Interviewer: A tryptophan sits in a helix at this site on the bacterial protein VacJ, with loops and acidic residues around it. Our starting point is a 94-residue helical minibinder.

The target is: MDSINRQVAVIKPKDPYIKWINSLPGTTDPVSIDELQDDCTAILLPHFDTEQESMNFLKKNFRSIFENELFGWHTDEKDWPKKLSFRLFQEWFEIELHTEVIDFGKGSITIEKY

The starting binder is: MATFEDFEEAAEEGDFEEALEVLIEIAEQIGPAAFFRLLGIAEEYGAERALELINDAIERVEERIEEEPTRVRFHLLLGLKRLKKRVLKRYFEQ

Modelled complex:
Amino acid sequence: MDSINRQVAVIKPKDPYIKWINSLPGTTDPVSIDELQDDCTAILLPHFDTEQESMNFLKKNFRSIFENELFGWHTDEKDWPKKLSFRLFQEWFEIELHTEVIDFGKGSITIEKY
Amino acid sequence: MATFEDFEEAAEEGDFEEALEVLIEIAEQIGPAAFFRLLGIAEEYGAERALELINDAIERVEERIEEEPTRVRFHLLLGLKRLKKRVLKRYFEQ
């Protein structure tokens, strides 16, 4: 069991994200918000003393997070929202911050670059 | 160019190996959302068939990653693993 030098932000889908997913050409069976929220993306970020500092970090990095969520369903950027802003990101996702992350895995964390 | 019509045609003929290869080619072009067609397999051909195809797709995508790792292929693998969890939860709950 290892404590790591990171906290976590869980990126919880909201209705606009689900509507976009269900508009994609491959989705013949609609996906519900409950089904998506059962398996949210978790983002590791540095520790900060305040929640405001954590949110400021996410605001500086929201575009990469947003693009990762979009890319994970559909890679043709022509079908993405035309302007990715932090305001739009917050309309599509709820950010849920948690301080403690514990690694129960054996061995070192491996990193894949792609 | 592989199409969803090609996928449906192969599946209707019972050629699930070809159907899956077609679907992976589609997913390479447009992303993991294409794999949601495997939920249709569960409804029409049974959940066990869909799970078999999902497992097979995972193996094929892992092989493609070993040949050439790309951002698309990593997301295809992640999408398939998430889909597998959904199928297991929906159809095989314990």
């Amino acid at each position: 069991m290892d404590s790591i030098n990171r906290q976590v932000a869980v990126i919880k889908p909201k209705d606009p994200y689900i509507k976009w997913i269900n508009s994609l050409p491959g989705t013949t069976d609609p996906v519900s918000i409950d089904e998506l929220q059962d398996d949210c993306t978790a983002i590791l970020l540095p520790h900060f003393d305040t929640e405001q500092e954590s949110m400021n970090f996410l605001k500086k990095n929201f575009r990469s997070i947003f693009e990762n969520e979009l890319f994970g369903w559909h890679t043709d950027e022509k079908d993405w929202p035309k302007k990715l802003s932090f305001r739009l990101f917050q309309e599509w996702f709820e950010i849920e911050l948690h301080t403690e992350v514990i690694d129960f895995g054996k061995g070192s964390i491996t990193i894949e670059k792609y | 160019m592989a199409t969803f019509e090609d996928f449906e045609e192969a599946a209707e003929e019972g050629d699930f190996e070809e159907a899956l290869e077609v679907l992976i080619e589609i997913a390479e072009q447009i992303g993991p959302a294409a794999f949601f067609r495997l939920l249709g397999i569960a409804e029409e051909y049974g959940a066990e068939r869909a799970l078999e195809l999902i497992n097979d797709a995972i193996e094929r995508v892992e092989e493609r990653i070993e040949e050439e790792p790309t951002r698309v292929r990593f997301h295809l693998l992640l999408g398939l693993k998430r889909l597998k969890k959904r199928v297991l939860k929906r159809y095989f709950e314990q």

How should we read the results?

Designer: Every structure and binding effect here is predicted; none of these binders has been made or tested. Each round mutates the working design, the best binder so far.

Interviewer: Is V72N, in the binder's fifth helix, bad news for predicted binding?

Designer: Yes, it suffers. Valine rests against target F71, while asparagine only grazes F71 and T75. A polar amide probably makes a poorer partner for that ring.

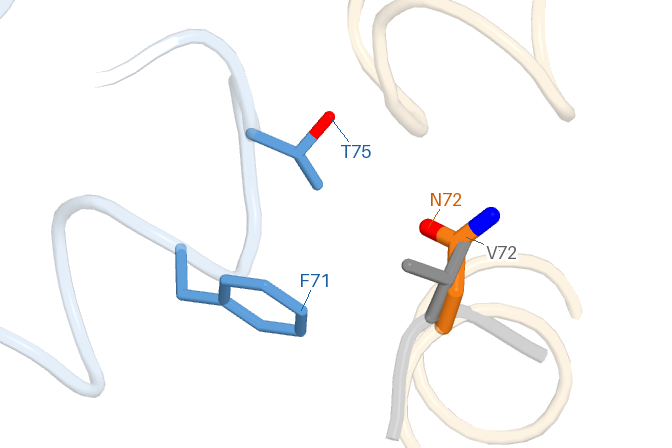
V72N near target F71 and T75, with the old side chain gray, the new one orange and target residues blue. Each close-up shows one of several predicted models, with close polar atoms joined by dashes; only those that persist from model to model count as bonds in the text.

Interviewer: Would I30L in helix two, with R90E in helix five, make predicted binding worse or better?

Designer: Worse. Leucine keeps the backbone hydrogen bonds to target H74 and T75, but R90E replaces a salt bridge to target E35 with neighbouring negative charges. Repulsion is a plausible cause, though the mutations aren't separated.

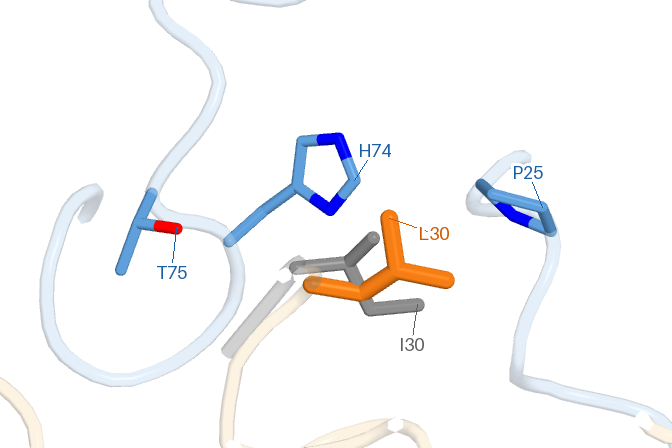
I30L with target P25, H74 and T75.

Interviewer: Does Q29E, in helix two, raise, lower or preserve predicted binding?

Designer: It roughly preserves it. Both residues bond to target T75 through their backbone, so the side chain may matter little. The working design keeps glutamine.

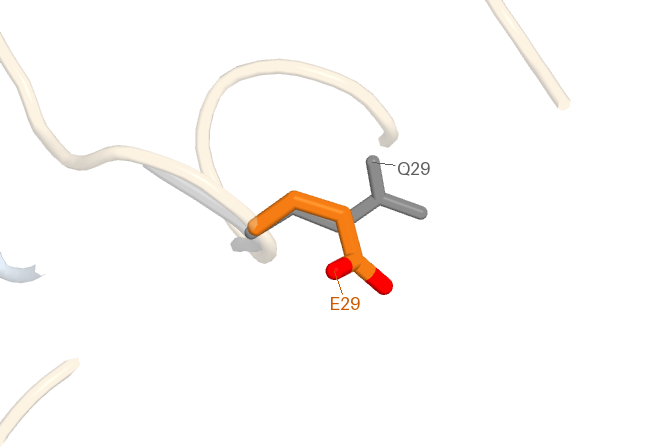
Q29E, with no target residue close enough to draw.

Interviewer: Does F36P, in helix three, make the binder stickier?

Designer: No, it's predicted to be about equally sticky, and isn't kept. Phenylalanine lies against target T27, V31 and W73, whereas proline just brushes D29 and W73. Binder R86 picks up target V31. The ring seems dispensable.

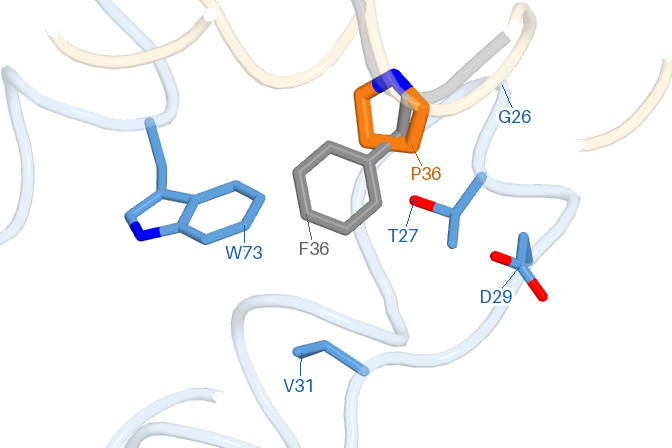
F36P with target G26, T27, D29, V31 and W73.

Interviewer: With R82N, in helix five, is the binder expected to hold more tightly or more loosely?

Designer: More loosely. Arginine forms a salt bridge with target D39. Asparagine, shorter and uncharged, hardly reaches it, which likely explains the loss.

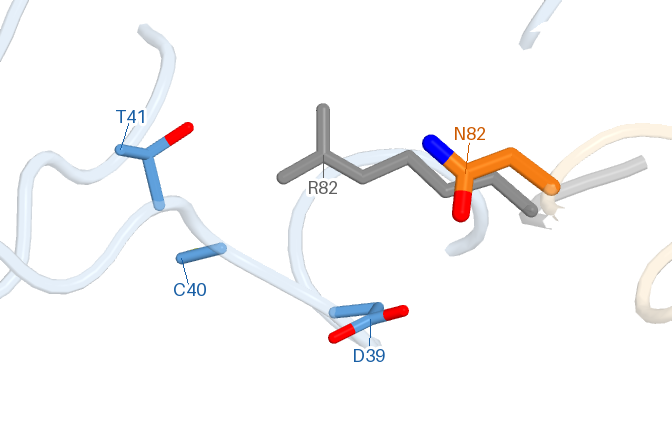
R82N with target D39, C40 and T41.

Interviewer: Is I30M bad news?

Designer: No, the prediction is neutral. Methionine retains the backbone bonds to target H74 and T75 and adds packing against P25 and H74. That brings no clear gain, so isoleucine stays.

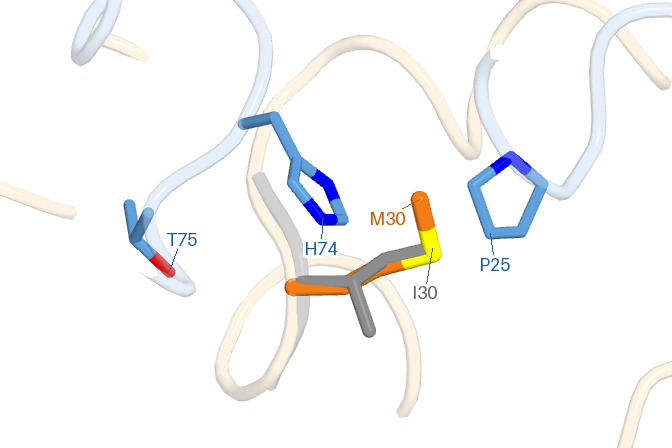
I30M with target P25, H74 and T75.

Interviewer: Would I30Q together with V72M be worse or better?

Designer: Far worse, by prediction. Binder Q30 keeps the same backbone bonds, while M72 leaves target F71 for T75. Losing the contact with that ring may hurt, but I can't divide the blame between the two.

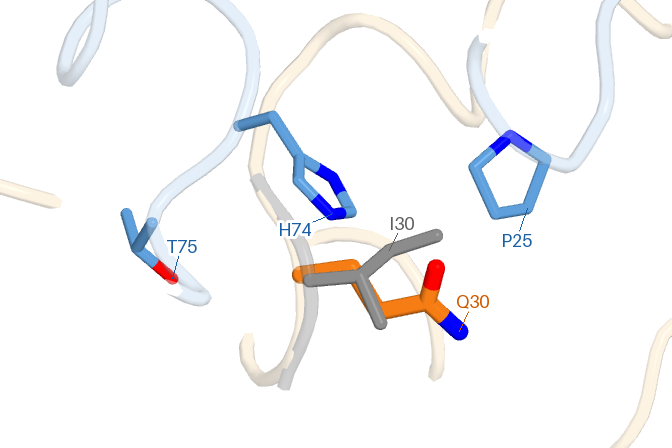
I30Q with target P25, H74 and T75.

Interviewer: What does G31Q, in the loop before helix three, do to predicted binding?

Designer: It lowers it sharply. Glycine sits lightly beside target W73, H74 and T75. With glutamine, three bonds from the binder's backbone disappear: Q29 to target T75, I30 to H74, and A33 to W73. I infer that this turn has little room for a side chain.

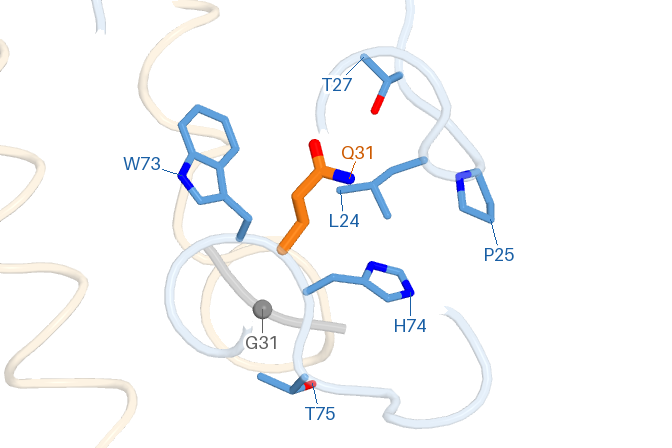
G31Q with target L24, P25, T27, W73, H74 and T75.

Interviewer: Does R37S, in helix three, make it stickier?

Designer: Yes, it's predicted to be stickier, and joins the working design. Arginine leans on target T28; serine only skims G26, and binder R86 gains contact with target V31. A small residue may let the helix settle against this loop, though the contacts don't establish that.

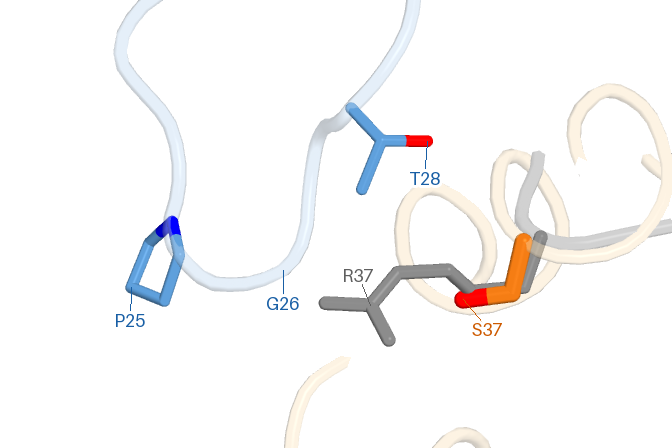
R37S with target P25, G26 and T28.

Interviewer: Is P32L, at the start of helix three, expected to bind more tightly or more loosely?

Designer: Much more loosely. Proline nestles against target G72 and W73. Leucine still touches W73 and makes backbone bonds to both, but binder E43 ends up near the like-charged target D29. Proline's rigid ring may be needed to shape the turn.

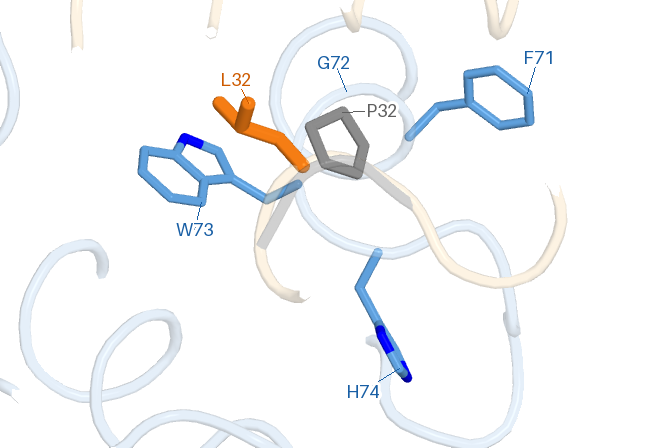
P32L with target F71, G72, W73 and H74.

Interviewer: Is E43R, in helix three, bad news?

Designer: No, it's neutral in the prediction. Glutamate has no lasting target contact, and arginine forms a salt bridge with target D29. That pairing yields no clear benefit, so it isn't adopted.

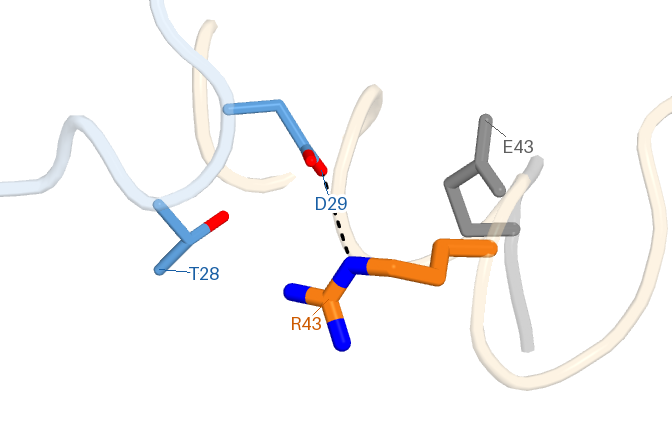
E43R with target T28 and D29.

Interviewer: Would G31S, plus R71V in helix five, make things worse or better?

Designer: Far worse, and the prediction settles on no reliable arrangement of the complex. The pair removes the loop glycine and an arginine lying against target F71 and Y114. Either could matter, and there are no trustworthy new contacts to interpret.

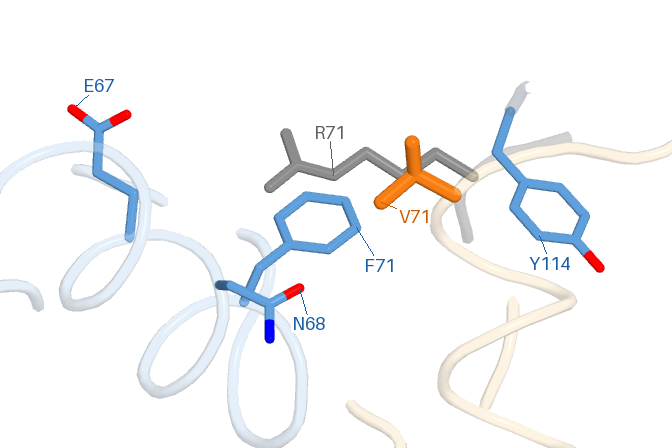
R71V with target E67, N68, F71 and Y114.

Interviewer: Does R71Q alone raise, lower or preserve predicted binding?

Designer: It lowers it greatly. Glutamine still touches target F71 and Y114, so the contacts explain little. Arginine's positive charge may interact favourably with those aromatic rings in a way a neutral amide cannot.

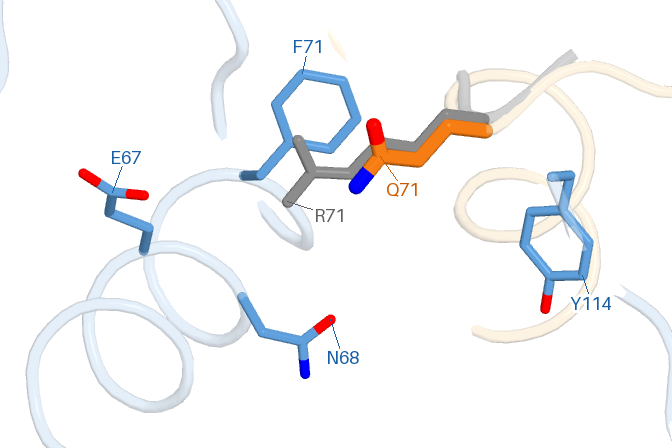
R71Q with target E67, N68, F71 and Y114.

Interviewer: Do G40D in helix three and F74R in helix five make it stickier?

Designer: Yes, stickier by prediction, and both are carried forward. Where glycine made no steady contact, aspartate hydrogen-bonds to target T27. Arginine keeps phenylalanine's contact with target Y114 and adds a salt bridge to E112. Both look useful, but neither can take the credit alone.

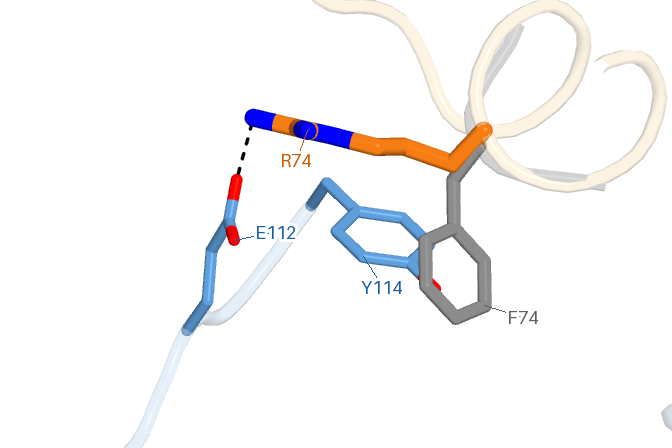
F74R with target E112 and Y114.

Interviewer: On this updated working design, is E43R expected to bind more tightly or more loosely?

Designer: More loosely, so glutamate stays. Arginine again creates a salt bridge to target D29, which binder R90 now also reaches. The contacts don't account for the decline, but an extra charge pair evidently guarantees nothing.

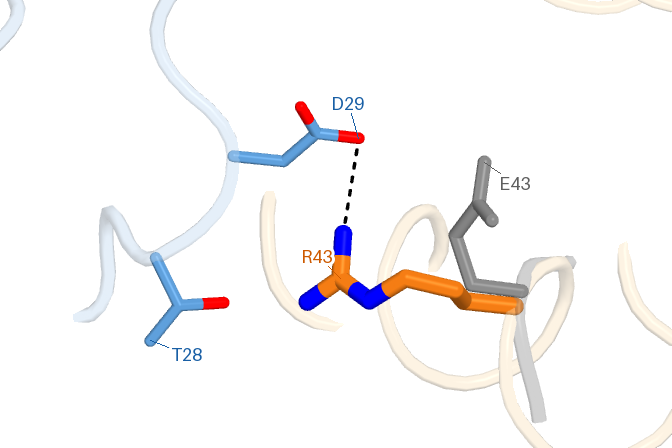
E43R with target T28 and D29.

Interviewer: Is A33F, in helix three, bad news?

Designer: No, it's predicted to be neutral. Alanine touches target W73 and shares a backbone bond with it. Phenylalanine keeps both and reaches I21, L24, P25 and P30, while binder F36 loses target I21. The gains and losses may cancel, and alanine remains.

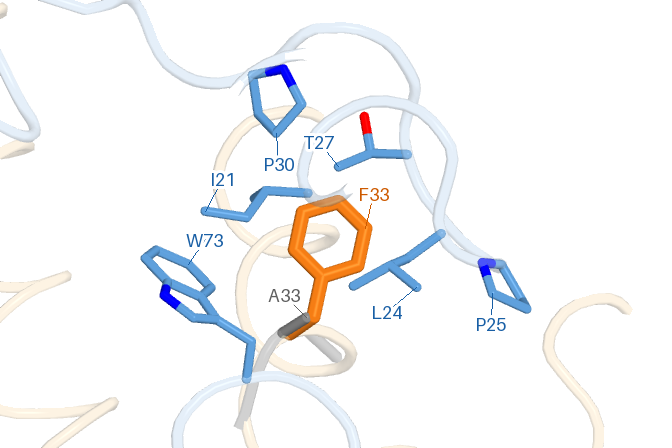
A33F with target I21, L24, P25, T27, P30 and W73.

Interviewer: Would F36N make predicted binding worse or better?

Designer: Better, and it enters the working design. Asparagine gives up phenylalanine's contacts with target I21, V31 and W73, keeping P30 and the backbone bond to T27. Binder I30 gains another bond to target T75. Perhaps a compact polar residue fits this loop more comfortably.

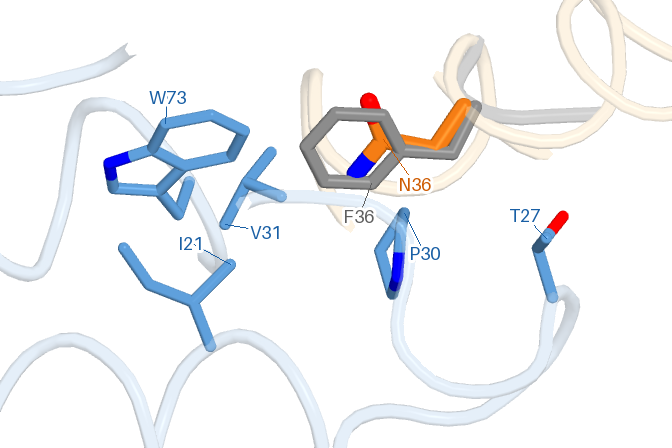
F36N with target I21, T27, P30, V31 and W73.

Interviewer: What does K85I, in helix five, do to predicted binding?

Designer: It lowers it steeply. Both residues only graze target D39, yet binder N36 and L39 lose target P30, and S37 loses a backbone bond to T27. Lysine's charge may help position the binder beside the acidic surface, though that is indirect evidence.

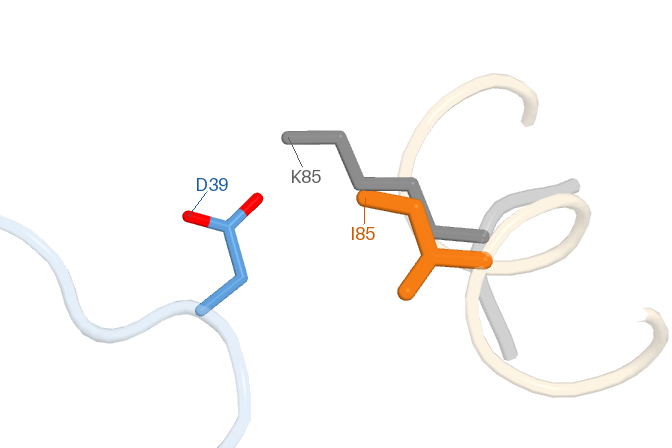
K85I with target D39.

Interviewer: Does D40Q make it stickier?

Designer: No, it's predicted to be less sticky. Aspartate bonds to target T27, while glutamine bonds to T28 instead. Binder N36 and S37 lose their backbone bonds to T27 and form others. The shorter, charged side chain seems to hold this loop in a better arrangement.

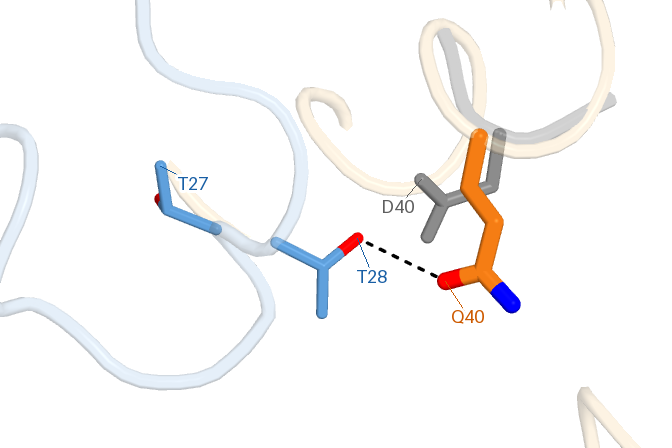
D40Q with target T27 and T28.

Interviewer: Which design comes out best overall?

Designer: The one carrying F36N, R37S, G40D and F74R. Its predicted binding is far better than the start's, and its interface is modelled with confidence.

Its sequence is: MATFEDFEEAAEEGDFEEALEVLIEIAEQIGPAAFNSLLDIAEEYGAERALELINDAIERVEERIEEEPTRVRRHLLLGLKRLKKRVLKRYFEQ

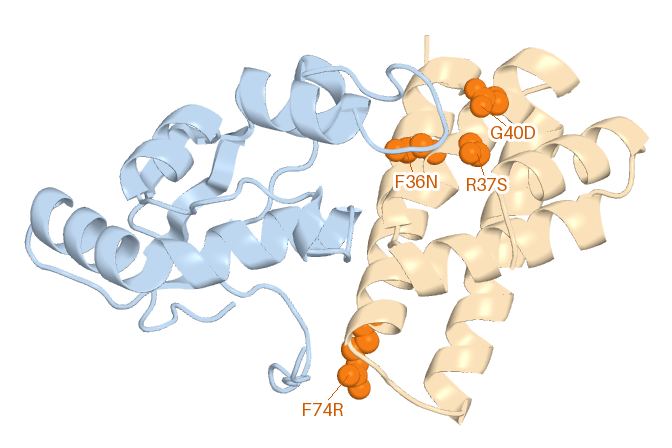
The final complex, with the target pale blue, the binder pale orange and side chains that differ from the start as orange spheres.

Interviewer: So what does this target want from a binder?

Designer: The predictions favour a close backbone fit along target W73, H74 and T75, supplied by binder positions 30 to 33. Keep G31 and P32, since larger replacements fare badly; positions 30 and 33 can accept other hydrophobic residues.

Beside target T27 and P30, they favour compact polar residues: binder N36, S37 and D40. Against target F71 and Y114, they favour binder R71 and a small hydrophobic V72, with H75 and R74 alongside. R74 is supported only as part of a pair, and its salt bridge doesn't persist in the final model.

Facing target E35, D38 and D39, they favour positive side chains, with binder R90, K89 and R82 making salt bridges and K85 nearby. Avoid neutralising or reversing those charges, and don't assume that more packing or another salt bridge will improve predicted binding.